# Mutating a nanobody against RusA

The surface that this nanobody covered on crossover junction endodeoxyribonuclease RusA had two neighboring parts. One was a strand whose backbone was available for hydrogen bonding, and the other was a helix and its following loop, bearing leucine, tyrosine and polar side chains. All structures and binding effects described here were predicted by computation rather than measured in a laboratory.

Target sequence: MKQRFEIPYKPDSMNTHWRIAKNGGQYLSKAGREFRDNVQNYIKLYKYKTYEKSVKVKLDLYFADKRTRDLDNYFKGILDSFKGFLYVDDKQIDKIEATKHIGAGKNYFIIEVEELQ

Starting nanobody: QWQLVESGGGLVQAGGSLRLSCTASGFTFDILAMGWYRQTAGNEREWVAFIGIFGLPNYADSVEGRFTISRDNAKNTVYLQMNSLKPEDTAVYYCAAFAFSPRTRRDSDYWGQGTPVTVSS

Residues are numbered sequentially along each chain, not by an antibody scheme. Of the nanobody's three binding loops, CDR2 lay along target residues R4 to P8, while CDR3 met the helix at Y42 and L45. Each step mutated the running best, initially the starting nanobody.

## Step 1: F50T, G52R and P102K

Binder F50 rested against target L45 and Y46. Binder G52 only grazed target E6 and Y42, as binder P102 did Y9 and N38. With all three mutated, computed binding went down sharply, and the variant was dropped.

No reliable bound arrangement emerged. Losing an aromatic ring or crowding in an arginine could have been responsible, but the effects could not be separated.

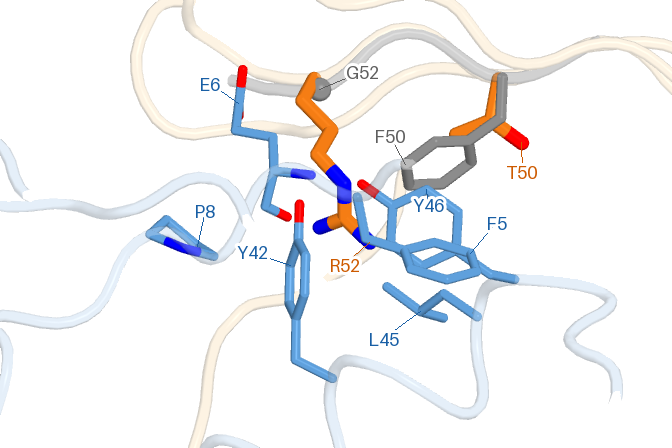
G52R and F50T are overlaid on the earlier pose near target E6, Y42, L45 and Y46, with old side chains gray, new ones orange and target residues blue. The close-ups each come from a single predicted structure, whose polar contacts are dashed; the text counts only contacts that most of the models share.

## Step 2: G52Q

Glutamine alone replaced the CDR2 glycine that brushed target E6 and Y42. The result was a far poorer predicted binder, so glycine stayed.

The variant could not be placed with confidence. Glycine has no side chain and permits unusual backbone angles, and either property may have mattered here.

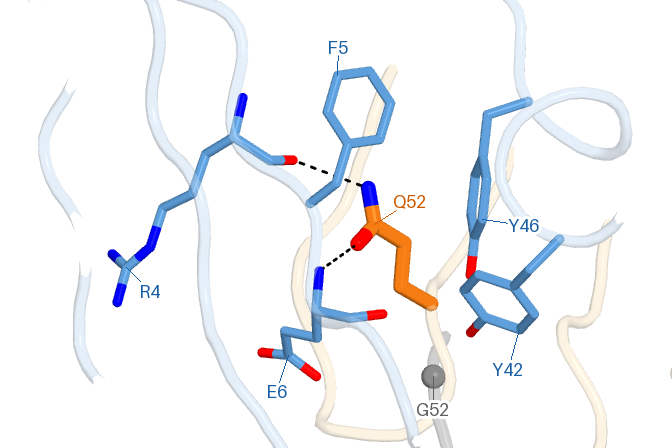
G52Q is shown near target F5, E6, Y42 and Y46.

## Step 3: R105H

Binder R105, in CDR3, made only glancing contact with target N38 and N41. Changing it to histidine left computed binding about level, and arginine was retained.

The histidine lay against both asparagines and hydrogen-bonded to N41. Such a bond may merely replace one to water, which could explain why added contact brought no clear gain.

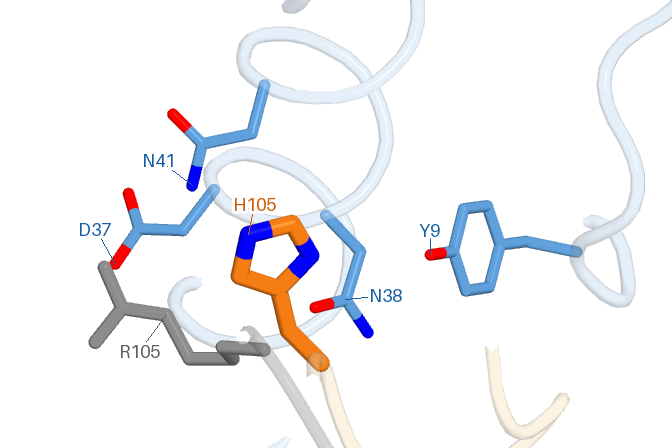
R105H is shown with target Y9, D37, N38 and N41.

## Step 4: F98Y

This mutation added a hydroxyl to the CDR3 phenylalanine that leaned on target L45. It was computed to be highly unfavorable and was discarded.

There was no dependable pose to inspect. Perhaps the rigid ring held the hydroxyl where it lacked room or a hydrogen-bond partner.

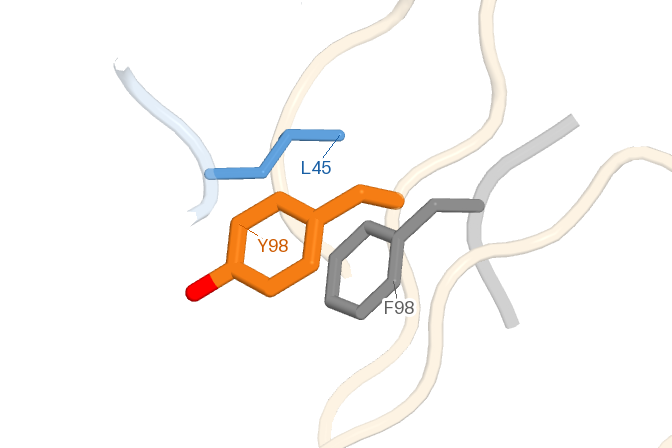
F98Y is shown beside target L45.

## Step 5: G52I, F100L and T104E

Binder F100 sat against target Y42 and L45. Binder G52 skimmed target E6 and Y42, and binder T104 skimmed Y9 and N38. Together, the three mutations were expected to hurt badly, leaving the running best unchanged.

The modelled placement was uncertain. Step 2 made the loss of glycine a plausible cause, though the other mutations may have contributed.

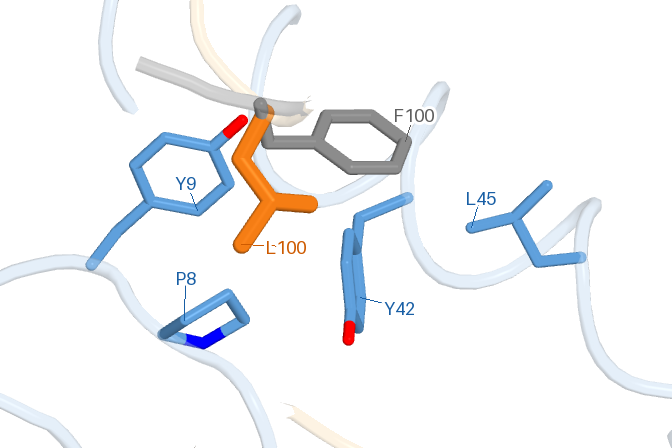
F100L is overlaid on the earlier pose near target P8, Y9, Y42 and L45.

## Step 6: L56E

In CDR2, L56 lay across target R4, F5 and E6, with a backbone hydrogen bond to E6. Glutamate here sent computed binding far down, and leucine was kept.

No trustworthy complex was predicted. Although target R4 offered an opposite charge nearby, it probably could not repay the loss of leucine's nonpolar packing.

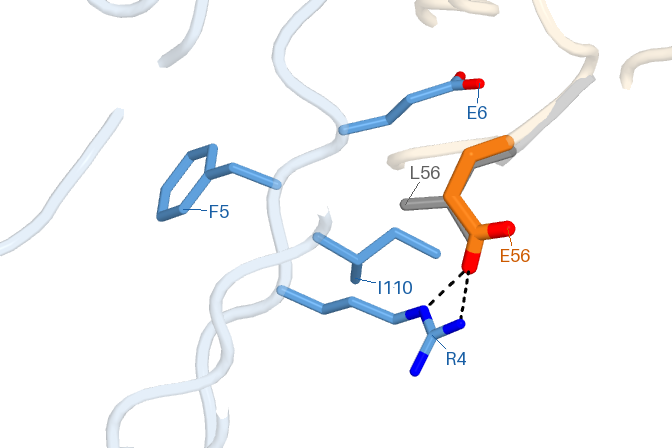
L56E is shown with target R4, F5, E6 and I110.

## Step 7: L56R

The same leucine, spanning target R4 to E6, next became arginine. This made a much poorer predicted binder, which was set aside.

Its position on the target was unresolved. With both charges disfavored, the site appeared to need a hydrophobic side chain, perhaps to shield the backbone hydrogen bonds from water.

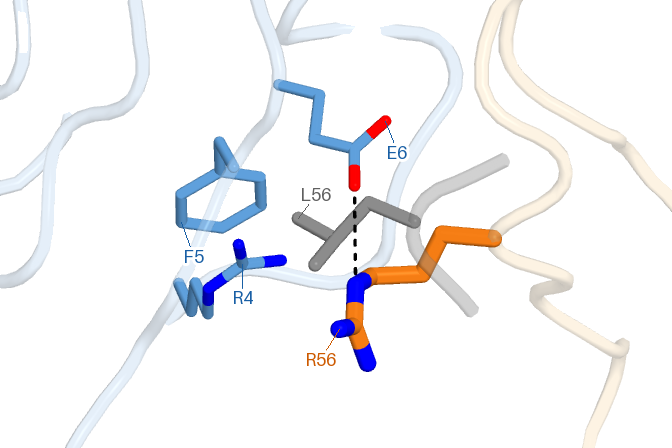
L56R is shown beside target R4, F5 and E6.

## Step 8: D107N

Binder D107, in CDR3, had no consistent contact with the target. Replacing it with asparagine raised computed binding, and this variant became the running best.

N107 hydrogen-bonded to the backbone of target N41, and binder P102 settled against target Y9. Asparagine keeps aspartate's size but is neutral and can donate a hydrogen bond, which likely suited a close approach to the helix.

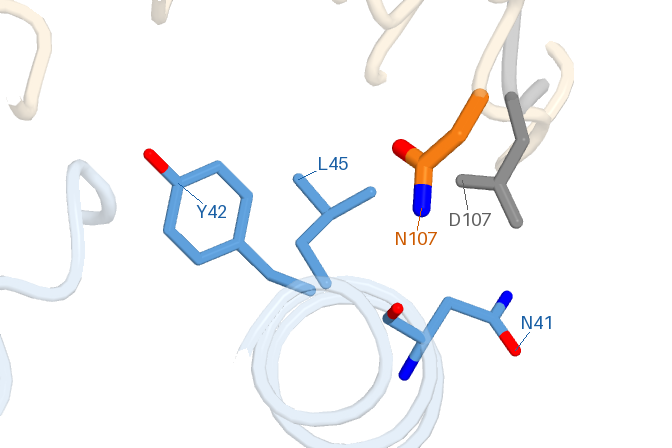
D107N is shown with target N41, Y42 and L45.

## Step 9: A33L

In CDR1, the small A33 scarcely reached target Y42. Enlarging it to leucine was computed to be favorable, so A33L joined D107N in the running best.

L33 nestled against target L45 and Y46, probably filling spare space over this hydrophobic patch. Elsewhere, binder Y37 met target K47, binder D61 formed a salt bridge with target K49, and binder F100 traded target Y42 for N38. Binder F50 lost contact with target L45, as did binder N58 with Y46.

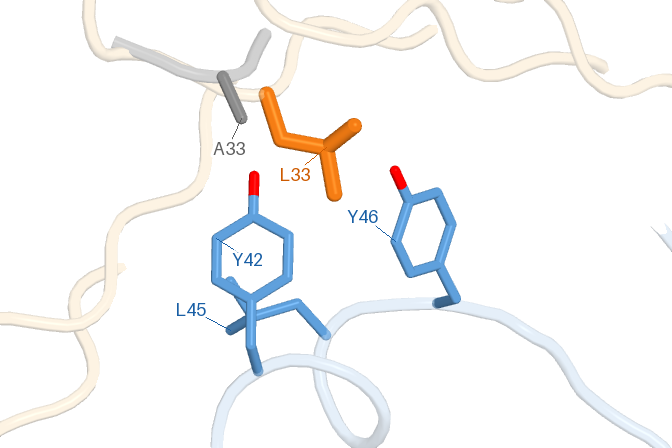
A33L is shown with target Y42, L45 and Y46.

## Step 10: G52D

Binder G52, now lightly touching target E6 and Y46, became aspartate. Computed binding fell steeply, and the mutation was not kept.

No convincing pose was found. Repulsion from target E6 was possible, but neutral glutamine had also fared badly, pointing to the loss of glycine itself.

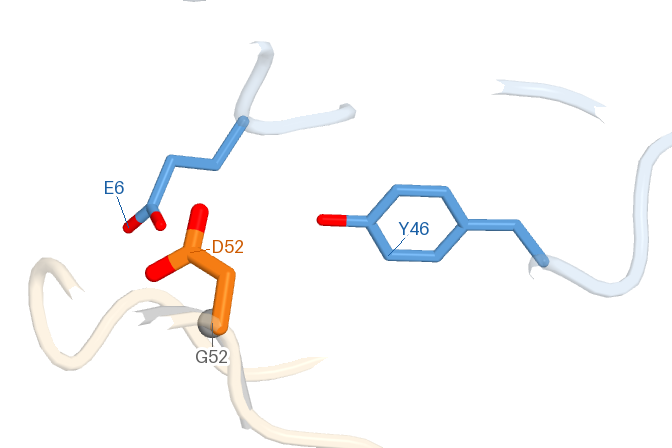
G52D is overlaid on the earlier pose beside target E6 and Y46.

## Step 11: L56R, F98L and P102S

Binder L56 now covered target I110 as well as R4 to E6. In CDR3, F98 touched target L45, and P102 touched target Y9 and N38. Mutating all three was computed to be strongly unfavorable, and the running best stood.

The new contacts could not be read reliably. L56R had been damaging alone and may have sufficed, so little could be learned about the other two.

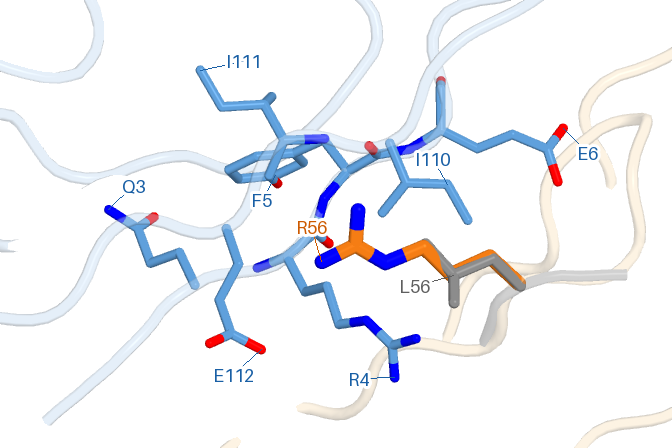
L56R is overlaid on the earlier pose near target R4, F5, E6 and I110.

## Step 12: N107D

Binder N107, by now resting on target L45, was returned to aspartate. The reversal produced a far poorer predicted binder, so asparagine remained.

The variant had no well-defined pose. A negative charge beside target L45 was probably costly. The loss was more pronounced than the gain in step 8, suggesting that A33L had changed this position's surroundings.

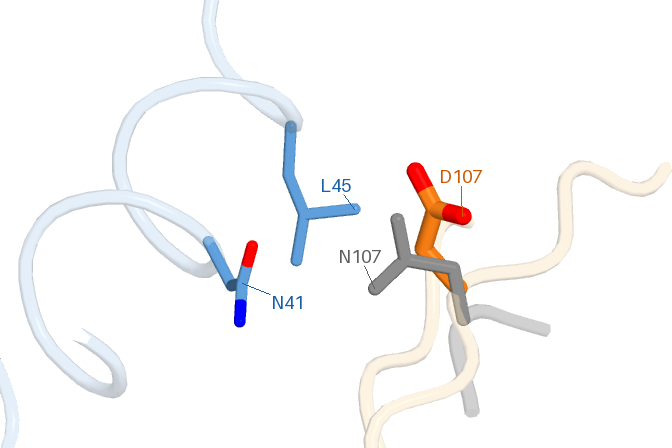
N107D is shown with target N41 and L45.

## Step 13: I53E, L56D and F100L

Binder I53 and L56 both made backbone hydrogen bonds to target E6, with I53 against P8 and L56 over the strand and I110. Binder F100 contacted target N38 and N41. The combined mutations were expected to hurt greatly and were rejected.

No secure placement emerged. Two acids near target E6 plausibly added repulsion while removing hydrophobic contact, and the effect of F100L remained unknown.

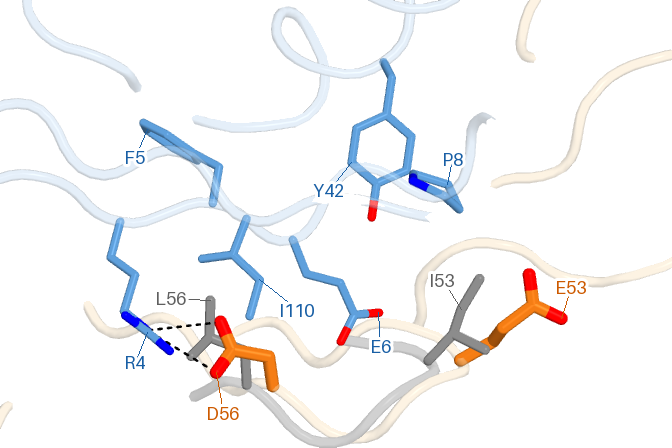
L56D and I53E are shown near target R4, E6, P8 and I110.

## Step 14: G52Y

Tyrosine replaced binder G52, which had only slight contact with target E6 and Y46. Computed binding went down by a wide margin, and glycine was preserved.

This variant did have a pose, with Y52 pressed against target F5, E6, Y42 and Y46. However, binder L33 lost target L45, and binder Y37 and W47 both lost target K47. The ring may have wedged the surfaces apart, consistent with there being little room for any side chain here.

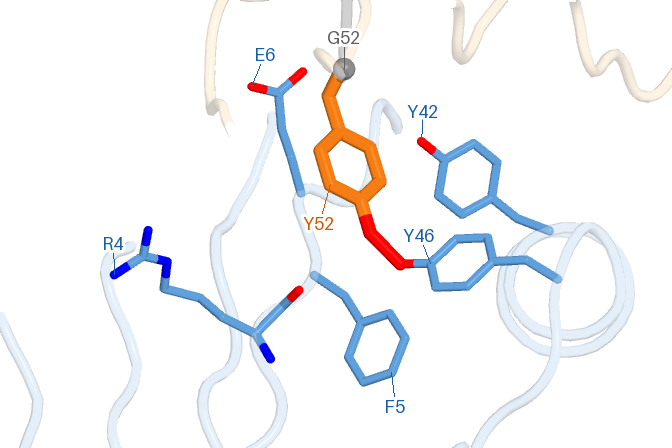
G52Y is shown among target F5, E6, Y42 and Y46.

## Step 15: I53E, L56R and N58S

These mutations all fell in CDR2, where I53 touched target P8, L56 covered the strand, and N58 hydrogen-bonded to the backbone of target R4. The variant was a much poorer predicted binder and went no further.

Its binding geometry was uncertain. Putting charges in place of two hydrophobic residues likely disrupted packing along the strand, though L56R alone might have accounted for the result.

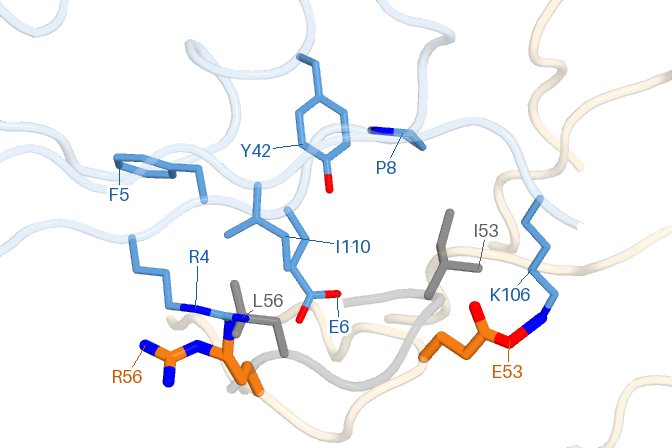
L56R and I53E are shown near target R4, E6, P8 and I110.

## Step 16: I31R, F98R and D109E

Binder F98 leaned on target L45, whereas I31 in CDR1 and D109 in CDR3 had no lasting target contact. With the three mutations, computed binding went up, and all were carried forward.

R98 kept the contact with target L45 and added a hydrogen bond to its backbone, while R31 and E109 still had no regular partner on the target. Binder N58 regained target Y46, and binder F100 regained L45. Binder Y37 lost target K47, and binder R105 lost a salt bridge to target D37.

Arginine's flexible stem can pack while its tip reaches a backbone carbonyl, something the rigid tyrosine of step 4 perhaps could not do and leucine cannot. That made F98R a plausible contributor, but it was never tested alone.

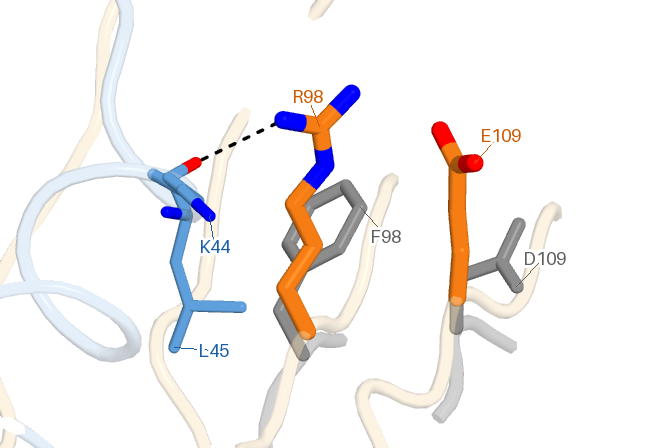
F98R and D109E are shown with target K44 and L45.

## The resulting design

The overall best carried I31R, A33L, F98R, D107N and D109E. It was a far better predicted binder than the starting nanobody, and its interface was modelled with confidence.

Final nanobody: QWQLVESGGGLVQAGGSLRLSCTASGFTFDRLLMGWYRQTAGNEREWVAFIGIFGLPNYADSVEGRFTISRDNAKNTVYLQMNSLKPEDTAVYYCAARAFSPRTRRNSEYWGQGTPVTVSS

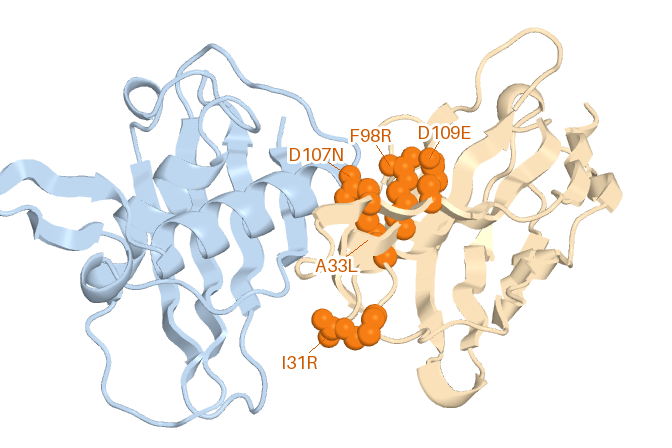
The whole final complex is shown with the target pale blue, the binder pale orange and side chains that differ from the start as orange spheres.

## What RusA wanted from a binder

Along the target strand, the predictions favored leaving CDR2 intact. Binder residues 53 to 56 made backbone hydrogen bonds to target E6, and binder N58 bonded to the backbone of R4. Hydrophobic side chains surrounded these bonds: binder I53 and F54 on target P8, F54 also on K106 and Y108, and binder L56 on F5 and I110.

Around the helix, they favored covering target L45 and Y46, with leucine at binder position 33 and neutral asparagine at 107. Arginine at 98 offered both packing and a backbone hydrogen bond, though its support came only from a combined mutation. Binder W47, F50, F100 and P102 completed the surface with nonpolar rings, none of them tested individually.

The predictions argued against any side chain at binder position 52, either charge at 56, tyrosine at 98 and aspartate at 107. Extra contacts alone, as with R105H and G52Y, were not enough. The favored designs improved the modelled fit around the helix while preserving the hydrogen bonds along the strand.